Tuning an antibody Fv against ICEBs1 excisionase

The target is the bacterial ICEBs1 excisionase: MKSNYMMGAEDVANELGISKGHAYKVIRQLNEELEKSGFIIVVGKVPRAFWEKKFYGYQTVQTA

The starting heavy and light variable domains are: VH: EVQLQQFGAELVKPGASVKISCKASGYIFTEYQIDWVKQSHGKSLEWIGDIAPLDGEIVYNQKFKGKATLTVDKSSSTAYMELRSLTSEDTAIYYCARGTLLSSDHWGQGTSVTVSS VL: DIVMTQSPSSLSVSAGEKVTMSCKSSQSIFDSRLNENYLAWYQQKPGQPPKLLISGASTRASGVPDRFTGSGSGTDFTLTISSVQAEDLAVYYCQNSYNGRVTFGAGTKLELK

This is the structural model for those sequences.
């Protein structure tokens, strides 16, 4: 299982400081957004790239 | 069509246990949690807890820990709630609902549990 | 636990009138990380289960008429019915789900004169 590419409920729980059960609901919400955009999703997991887009606002800026 | 099927009534004696079911259809059962909610006659709604069918992860309202036990059977897309050591305080309608982050978007018709001496 | 306070406890209005009801949480239920309010509104008619009207404080559920509007953020939330119809007779509940813990308000009963 590639945890760096896909985030599971434990990854989300750790990032947000929430329970694993709450994390599943967050993942479901994010995956509904992905489905509406035409992407195929994996139940109980979310792409890390999409997570970073939603939570960190792309605040990492290329300085070069 | 998303549906959550519950049976309508259970009459039980004080001290006994009851196990009520919630059969889901019309969606992928492992994608959503199942919430359980109590409503006593003429009163508001109380959340009991939820269960994630994917791996059985449960969050209980602390008030119902030791009273309620939540389980799922993925092969039949059915969620269960067992209530133990029943008293008159447990007389209520019990709903299952499909849980999302922000809401419960589909509800069963409820199971009426009556505890009588 | 987050307490959800609804007011008024009951309303009696004429068909066609605008109705506004309040739901207030004992602490903020806005999640800035997700940009979401953990607030839902439900309609419950006699003998029926609750029906979802509004999620995320303001997002109308599928099939809910546009006369139902949710607004507010943080601690103060409002459900508005712009022109009440006979089928809107019900008790309306707000729900908090902040931190994966769910609490409900006591409800506002809507009656038509």
């Amino acid at each position: 299982m590639k945890s760096n590419y896909m985030m599971g409920a434990e990854d989300v729980a750790n990032e947000l400081g929430i329970s694993k059960g709450h994390a599943y609901k967050v993942i479901r919400q994010l995956n509904e957004e992905l489905e509406k955009s035409g992407f195929i999703i994996v139940v109980g997991k979310v792409p890390r790239a999409f997570w970073e887009k939603k939570f960190y606002g792309y605040q990492t800026v290329q300085t070069a | 069509e998303v549906q959550l099927q519950q049976f309508g009534a259970e009459l039980v004696k004080p001290g006994a246990s009851v196990k009520i079911s919630c059969k889901a259809s019309g969606y992928i059962f492992t994608e959503y949690q199942i919430d359980w909610v109590k409503q006593s006659h003429g009163k508001s709604l109380e959340w009991i807890g939820d269960i994630a069918p994917l791996d059985g992860e449960i969050v209980y309202n602390q008030k119902f820990k030791g009273k309620a036990t939540l389980t799922v059977d993925k092969s039949s897309s059915t969620a269960y709630m067992e209530l133990r050591s029943l008293t008159s305080e447990d007389t209520a309608i019990y709903y299952c609902a499909r849980g999302t982050l922000l809401s419960s978007d589909h509800w069963g018709q409820g199971t009426s549990v009556t505890v009588s001496s | 636990d987050i307490v959800m306070t609804q007011s008024p406890s009951s309303l009696s209005v004429s068909a066609g009138e605008k109705v506004t009801m309040s739901c207030k949480s004992s602490q903020s239920i806005f999640d800035s990380r997700l940009n979401e309010n953990y607030l839902a509104w439900y309609q419950q008619k006699p003998g029926q289960p609750p029906k979802l009207l509004i999620s995320g404080a303001s997002t109308r559920a599928s099939g809910v008429p546009d006369r139902f509007t949710g607004s507010g953020s943080g601690t103060d939330f409002t459900l508005t019915i712009s022109s009440v119809q006979a089928e809107d007779l019900a008790v309306y509940y707000c729900q908090n789900s902040y931190n994966g813990r769910v609490t409900f308000g006591a409800g506002t009963k809507l009656e038509l004169k």

Antibody residues carry H: for the heavy chain or L: for the light chain, numbered sequentially along each. Residues without a prefix belong to the target. The site centers on a helical stretch from Lys20 to Glu35, flanked by loop residues such as Ser19 and Val43. The heavy chain faces Lys20, Tyr24, Lys25 and Arg28, while the light chain reaches Leu16, His22 and Phe55.

All structures and binding effects here are computed, and none is measured. Each candidate is built on and compared with the baseline, the best design so far.

We begin with L:glycine 100 to aspartate in CDR-L3, where the glycine backbone hydrogen-bonds to His22. With this mutation, predicted binding gets better. The aspartate hydrogen-bonds to Ser19 instead, and L:Tyr38 settles against His22. A short polar side chain probably helps by reaching a partner that glycine cannot. L:Asp100 joins the baseline.

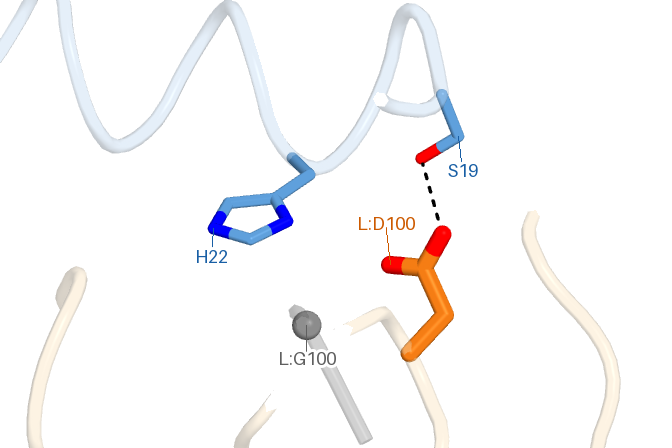
L:glycine 100 to aspartate near Ser19 and His22, with the old residue in gray, the new side chain in orange and target residues in blue. Only one of the repeated predictions is pictured each time, with dashes for its possible hydrogen bonds; the discussion ignores those that don't recur across predictions.

Let's talk about H:aspartate 55 to valine in CDR-H2. The aspartate forms a salt bridge with Lys20, and both hydrogen-bonds to and rests against Tyr24. The mutation hurts predicted binding badly. Valine keeps only the packing, H:Ala52 and H:Leu54 leave Tyr24, and H:Asp35 loses its salt bridge with Lys25. A nonpolar side chain likely cannot replace the carboxylate that anchors this loop.

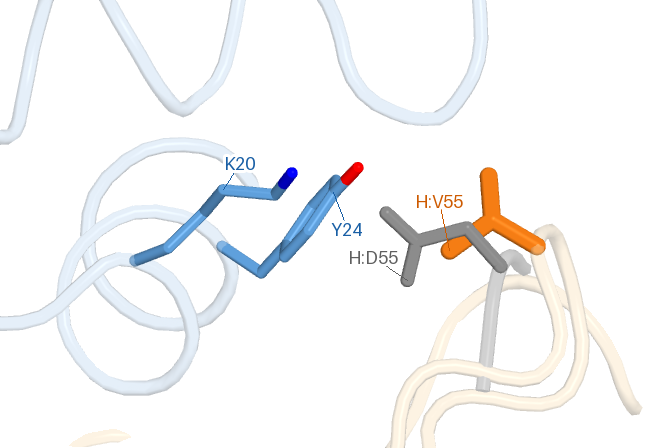
H:aspartate 55 to valine, shown with Lys20 and Tyr24.

The next candidate combines H:glutamate 31 to alanine, H:glutamine 33 to phenylalanine and H:glutamate 57 to histidine. In CDR-H1, H:Glu31 pairs with Arg28 and touches Val43, though it lies near the like-charged Glu35. H:Gln33 hydrogen-bonds to the Gly21 backbone and leans on Lys25, while H:Glu57 in CDR-H2 touches Lys20. This variant is predicted to bind far more weakly than the baseline.

Alanine keeps the packing but gives up the salt bridge, phenylalanine covers Gly21, Tyr24 and Lys25, and histidine stays on Lys20. L:Asn99 gains hydrogen bonds to Ser19 and His22, but the H:Asp35 bridge and H:Ala52 packing disappear. Lost charge pairing may contribute, though no single mutation can be blamed.

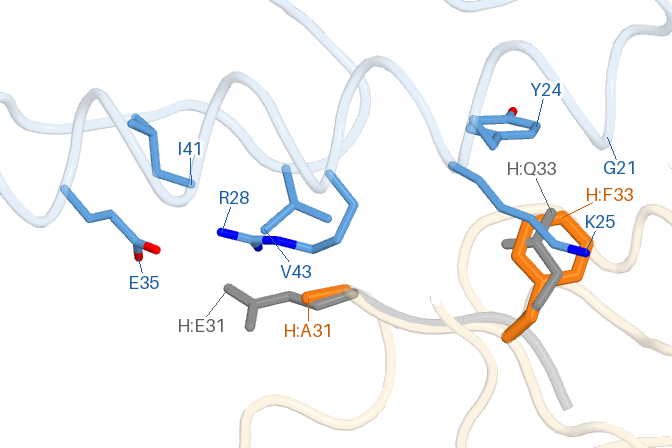
H:glutamate 31 to alanine and H:glutamine 33 to phenylalanine, shown with Gly21, Tyr24, Lys25, Arg28, Glu35 and Val43.

Now take H:glutamine 33 to phenylalanine alone, replacing the glutamine that contacts Gly21 and Lys25. Predicted binding gets much worse. The ring again spreads over Gly21, Tyr24 and Lys25, at the cost of the backbone hydrogen bond, the H:Asp35 bridge and H:Ala52 packing. With these neighbors, its bulk seems to disrupt more than it adds.

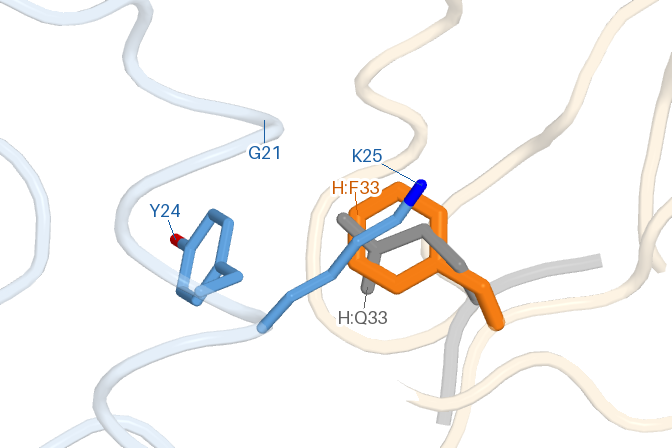
H:glutamine 33 to phenylalanine, shown with Gly21, Tyr24 and Lys25.

Let's consider H:tyrosine 32 to phenylalanine, H:glycine 99 to aspartate and H:leucine 102 to valine together. The tyrosine lies against Arg28 and hydrogen-bonds to Glu32, while the CDR-H3 glycine and leucine only graze Lys25 and Gln29, respectively. The combination hurts predicted binding. Phenylalanine keeps Arg28 but loses the hydrogen bond, and valine makes no lasting contact. H:Asp99 pairs with Lys25 as H:Asp35 lets go, so the new bridge may merely replace an old one.

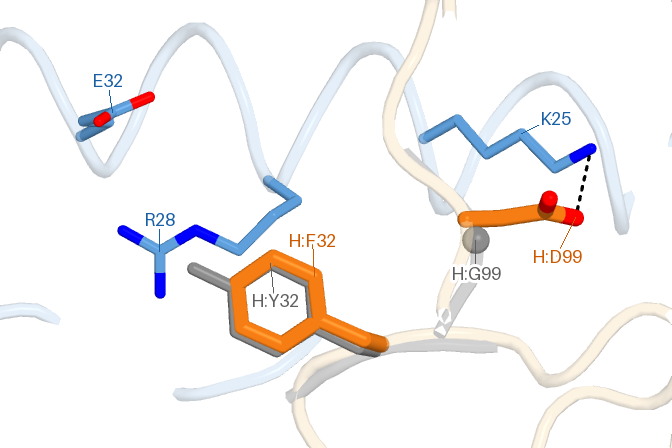
H:tyrosine 32 to phenylalanine and H:glycine 99 to aspartate, shown with Lys25, Arg28 and Glu32.

H:threonine 100 to aspartate changes a CDR-H3 residue that just brushes Lys25. This variant is predicted to bind more weakly than the baseline. The aspartate ends up near Glu32, and H:Tyr32 loses its hydrogen bond to that residue. An extra acid is probably unwelcome beside this negative patch, despite the nearby lysine.

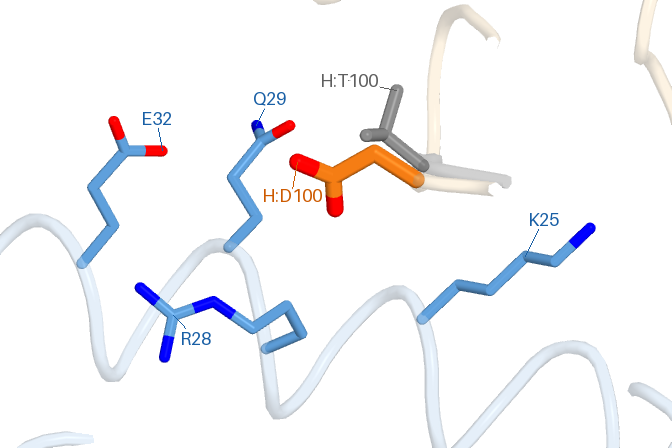
H:threonine 100 to aspartate, shown with Lys25, Arg28, Gln29 and Glu32.

Next come H:alanine 52 to tyrosine, H:glutamate 57 to histidine and L:tyrosine 98 to tryptophan. The alanine touches Tyr24, the glutamate touches Lys20, and the CDR-L3 tyrosine has no stable target contact. For this set, predicted binding gets better.

H:Tyr52 and H:His57 keep their predecessors' partners, while L:Trp98 reaches Ile18 and His22. L:Asn99 and L:Asp100 add contacts around Gly21 and His22. Larger aromatic surfaces plausibly offset the loss of the H:Gln33 hydrogen bond, the H:Asp35 bridge and H:Leu54 packing on Tyr24. All three mutations enter the baseline and share the credit.

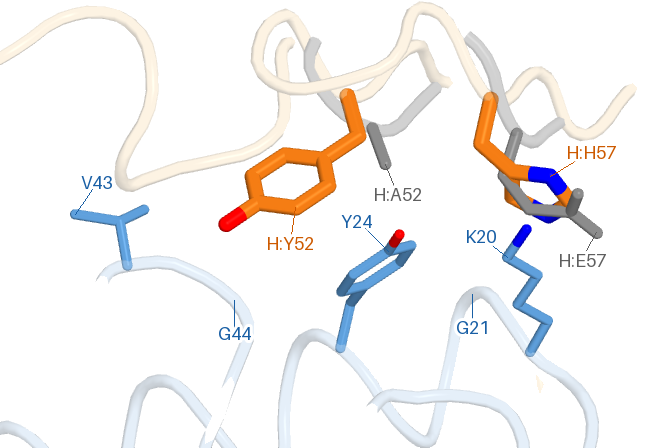
H:glutamate 57 to histidine and H:alanine 52 to tyrosine, shown with Lys20, Gly21, Tyr24 and Val43.

Let's look at H:aspartate 55 to glycine, at the position that engages Lys20 and Tyr24. It hurts predicted binding. Glycine holds neither residue, although H:His57 now touches Tyr24 and H:Leu101 touches His22. As with valine, added or retained packing seems a poor substitute for the carboxylate.

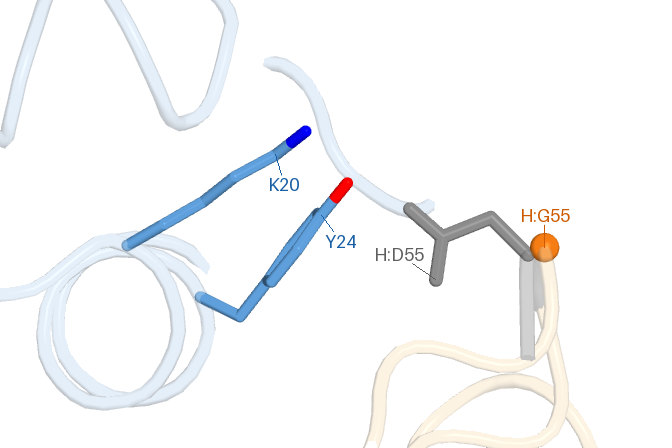
H:aspartate 55 to glycine, shown with Lys20 and Tyr24.

H:leucine 54 to glutamine alters a CDR-H2 residue that now rests only on Val43. This variant is expected to bind on par with the baseline. Glutamine keeps that contact, and H:Gln33 regains its bond to the Gly21 backbone. The spot appears to tolerate a polar side chain of similar size, but leucine stays.

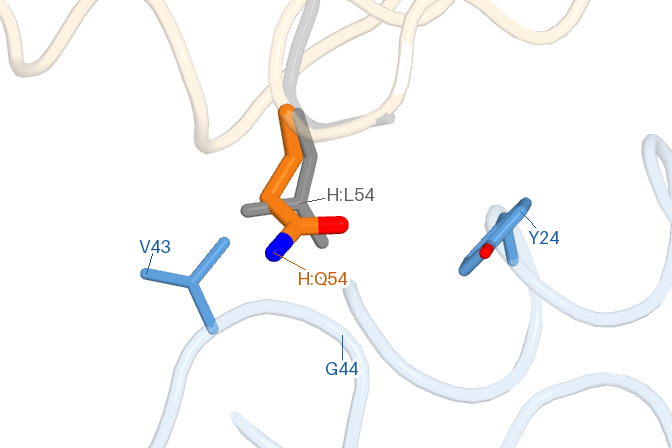
H:leucine 54 to glutamine, shown with Tyr24, Val43 and Gly44.

Now, when it comes to H:tyrosine 52 to isoleucine with H:threonine 100 to aspartate, the old residues lie against Tyr24 and skim Lys25, respectively. Predicted binding gets much worse. Isoleucine still touches Tyr24, the aspartate finds no steady partner, and H:Tyr32 again releases Glu32. The aspartate was already unfavorable alone, and losing the aromatic ring may add to the cost.

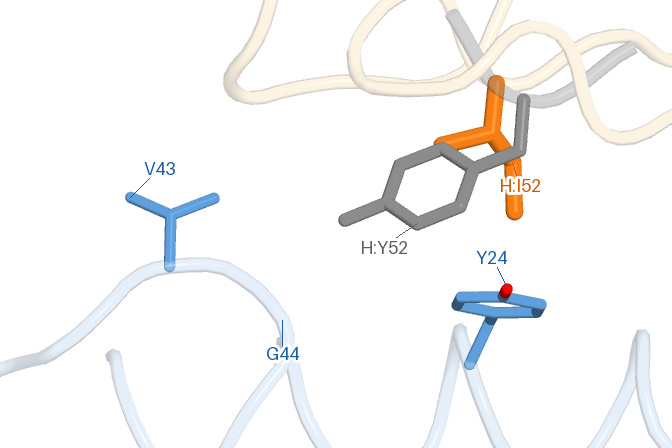
H:tyrosine 52 to isoleucine, shown with Tyr24, Val43 and Gly44.

Let's turn to H:glutamine 33 to glutamate, where the glutamine leans on Lys25. It hurts predicted binding. Glutamate touches the lysine without forming a salt bridge, and H:Glu31 loses its packing against Arg28. A charge enclosed at an interface without a good partner is costly, which may explain the result.

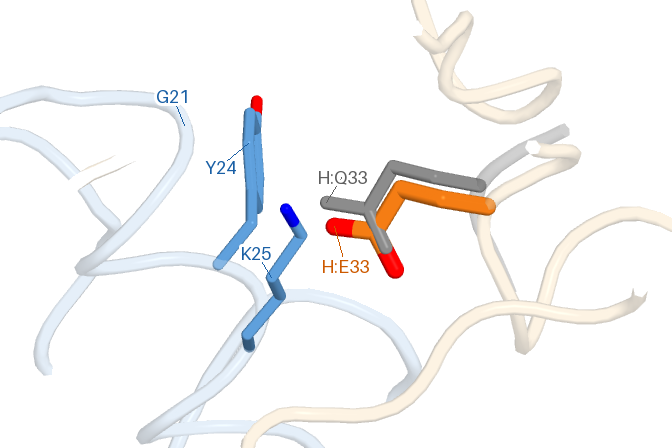
H:glutamine 33 to glutamate, shown with Gly21, Tyr24 and Lys25.

Another candidate joins H:tyrosine 32 to glutamate, H:leucine 54 to valine and H:leucine 101 to tyrosine. H:Tyr32 contacts Arg28 and Glu32, H:Leu54 touches Val43, and H:Leu101 in CDR-H3 nestles among Lys25, Val26 and Gln29. This variant is expected to bind far more weakly than the baseline.

H:Glu32 pairs with Arg28 but sits near the target's Glu32, while H:Glu31 loses Arg28 altogether. Valine shifts to Tyr24, and H:Tyr101 trades Val26 for Arg28. H:Tyr52 gains Gly21 as H:Gln33 leaves Lys25. Crowded negative charges and the lost Val26 contact are both plausible causes.

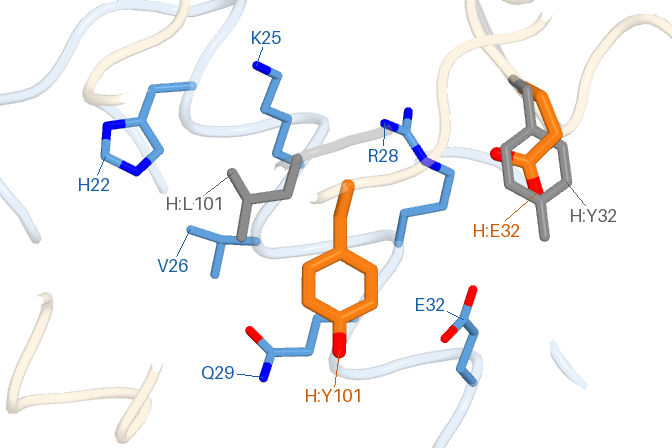
H:leucine 101 to tyrosine and H:tyrosine 32 to glutamate, shown with Lys25, Val26, Arg28, Gln29 and Glu32.

Now pair H:aspartate 55 to serine, at the Lys20 and Tyr24 contact, with H:leucine 101 to tyrosine, at the Lys25, Val26 and Gln29 contact. Predicted binding gets much worse. Serine keeps only the hydrogen bond to Tyr24, and tyrosine again misses Val26. H:Gln33 and H:His57 gain contacts, but L:Glu36 loses its hydrogen bond to Gln29, as does L:Asp100 to Ser19 and His22. The missing charge and the bulkier ring may both matter.

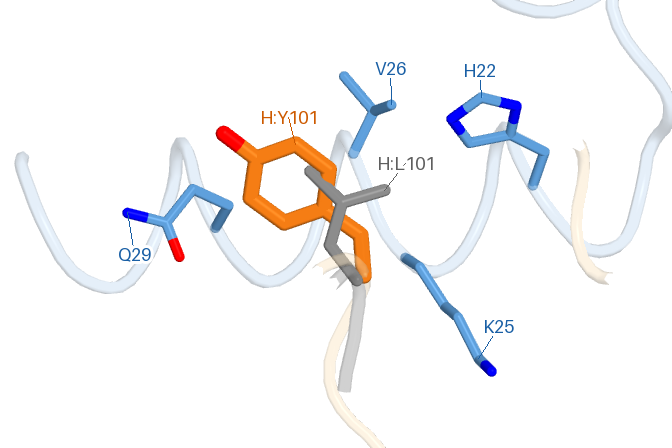
H:leucine 101 to tyrosine, shown with His22, Lys25, Val26 and Gln29.

Let's talk about H:threonine 30 to isoleucine with H:glutamine 33 to phenylalanine. The CDR-H1 threonine hardly reaches Val43, and the glutamine rests on Lys25. The pair helps predicted binding and joins the baseline. Isoleucine packs against Val43, phenylalanine covers Gly21, Tyr24 and Lys25, and H:Leu54 returns to Tyr24. L:Asp100 trades its hydrogen bonds to Ser19 and His22 for packing against His22.

Why does phenylalanine fare differently now? This baseline already lacks the glutamine's hydrogen bond and the H:Asp35 bridge, and has tyrosine at H:52, so the ring may have less to disrupt. The isoleucine could also supply the gain, since it is not tested alone.

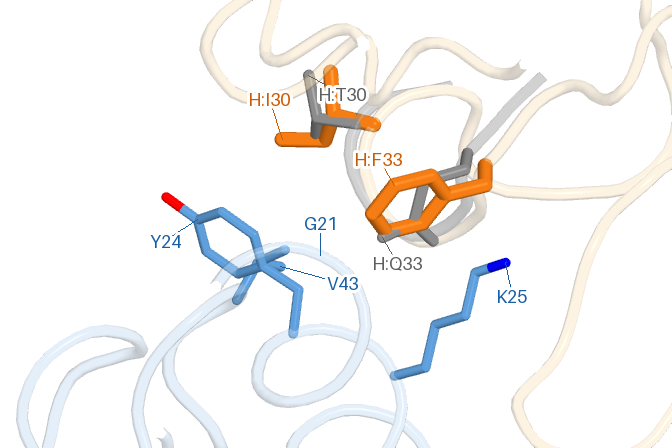
H:glutamine 33 to phenylalanine and H:threonine 30 to isoleucine, shown with Gly21, Tyr24, Lys25 and Val43.

The next candidate carries H:isoleucine 30 to alanine, H:phenylalanine 33 to leucine and H:leucine 102 to isoleucine. The old residues touch Val43, cover Gly21, Tyr24 and Lys25, and graze Gln29, respectively. This variant is predicted to bind far more weakly than the baseline. Alanine scarcely reaches Val43, H:Leu33 keeps only Lys25, and H:Ile102 has no lasting contact. H:Leu54 leaves Tyr24, and L:Asn99 loses a hydrogen bond to His22. The smaller side chains probably leave the surface underfilled.

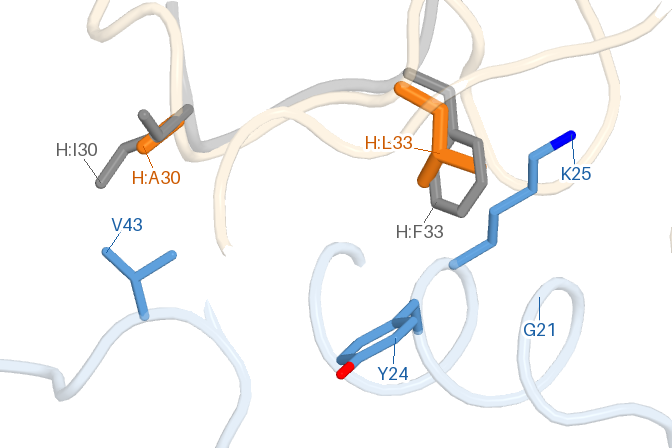
H:phenylalanine 33 to leucine and H:isoleucine 30 to alanine, shown with Gly21, Tyr24, Lys25 and Val43.

Now take H:tyrosine 32 to phenylalanine alone, where the tyrosine lies against Arg28 and hydrogen-bonds to Glu32. Predicted binding stays about where it was, and tyrosine remains. Phenylalanine keeps the packing without the hydrogen bond, suggesting that the ring matters more than its hydroxyl. Losing that bond is therefore a doubtful explanation for the earlier setbacks.

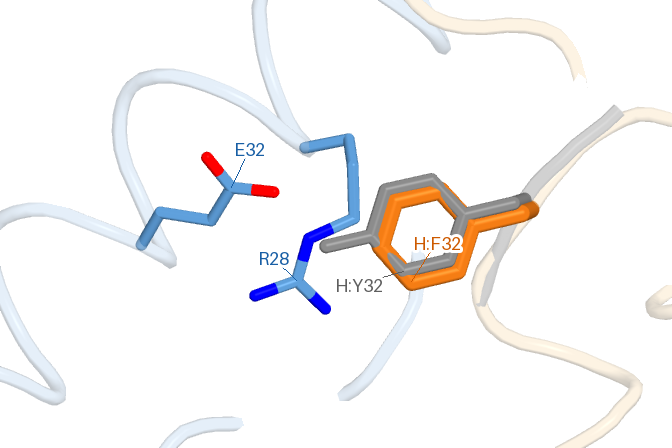
H:tyrosine 32 to phenylalanine, shown with Arg28 and Glu32.

The best design carries H:Ile30, H:Phe33, H:Tyr52, H:His57, L:Trp98 and L:Asp100. It is predicted to bind far better than the start, with a confidently modelled interface.

Its sequences are: VH: EVQLQQFGAELVKPGASVKISCKASGYIFIEYFIDWVKQSHGKSLEWIGDIYPLDGHIVYNQKFKGKATLTVDKSSSTAYMELRSLTSEDTAIYYCARGTLLSSDHWGQGTSVTVSS VL: DIVMTQSPSSLSVSAGEKVTMSCKSSQSIFDSRLNENYLAWYQQKPGQPPKLLISGASTRASGVPDRFTGSGSGTDFTLTISSVQAEDLAVYYCQNSWNDRVTFGAGTKLELK

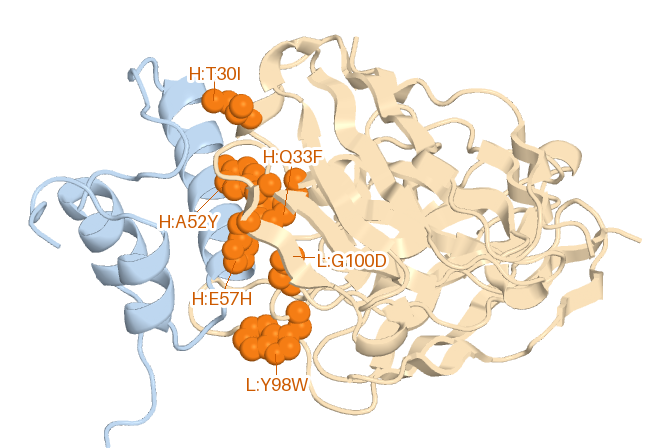
The whole final complex, with the target in pale blue, the antibody in pale orange and side chains that differ from the start as orange spheres.

The predictions favor aromatic and hydrophobic cover around Tyr24 and Val43, supplied by H:Ile30, H:Phe33, H:Tyr52, H:Leu54 and H:His57. H:54 also accepts glutamine in the background tested, while phenylalanine at H:33 appears to depend on its neighbors. They favor a ring at H:32 against Arg28, leucine at H:101 against Val26, and a CDR-L3 that surrounds His22 with L:Trp98, L:Asn99 and L:Asp100.

They also favor acids with well-placed partners: H:Asp55 with Lys20, H:Glu31 with Arg28, and H:Asp50 and, in the final model, L:Asp100 with Lys25. Every candidate that replaces H:Asp55 fares worse. The predictions argue against extra acids at H:33 or H:100 and, less certainly because these mutations come in groups, against an acid at H:32, tyrosine at H:101 or smaller side chains at H:30 and H:33.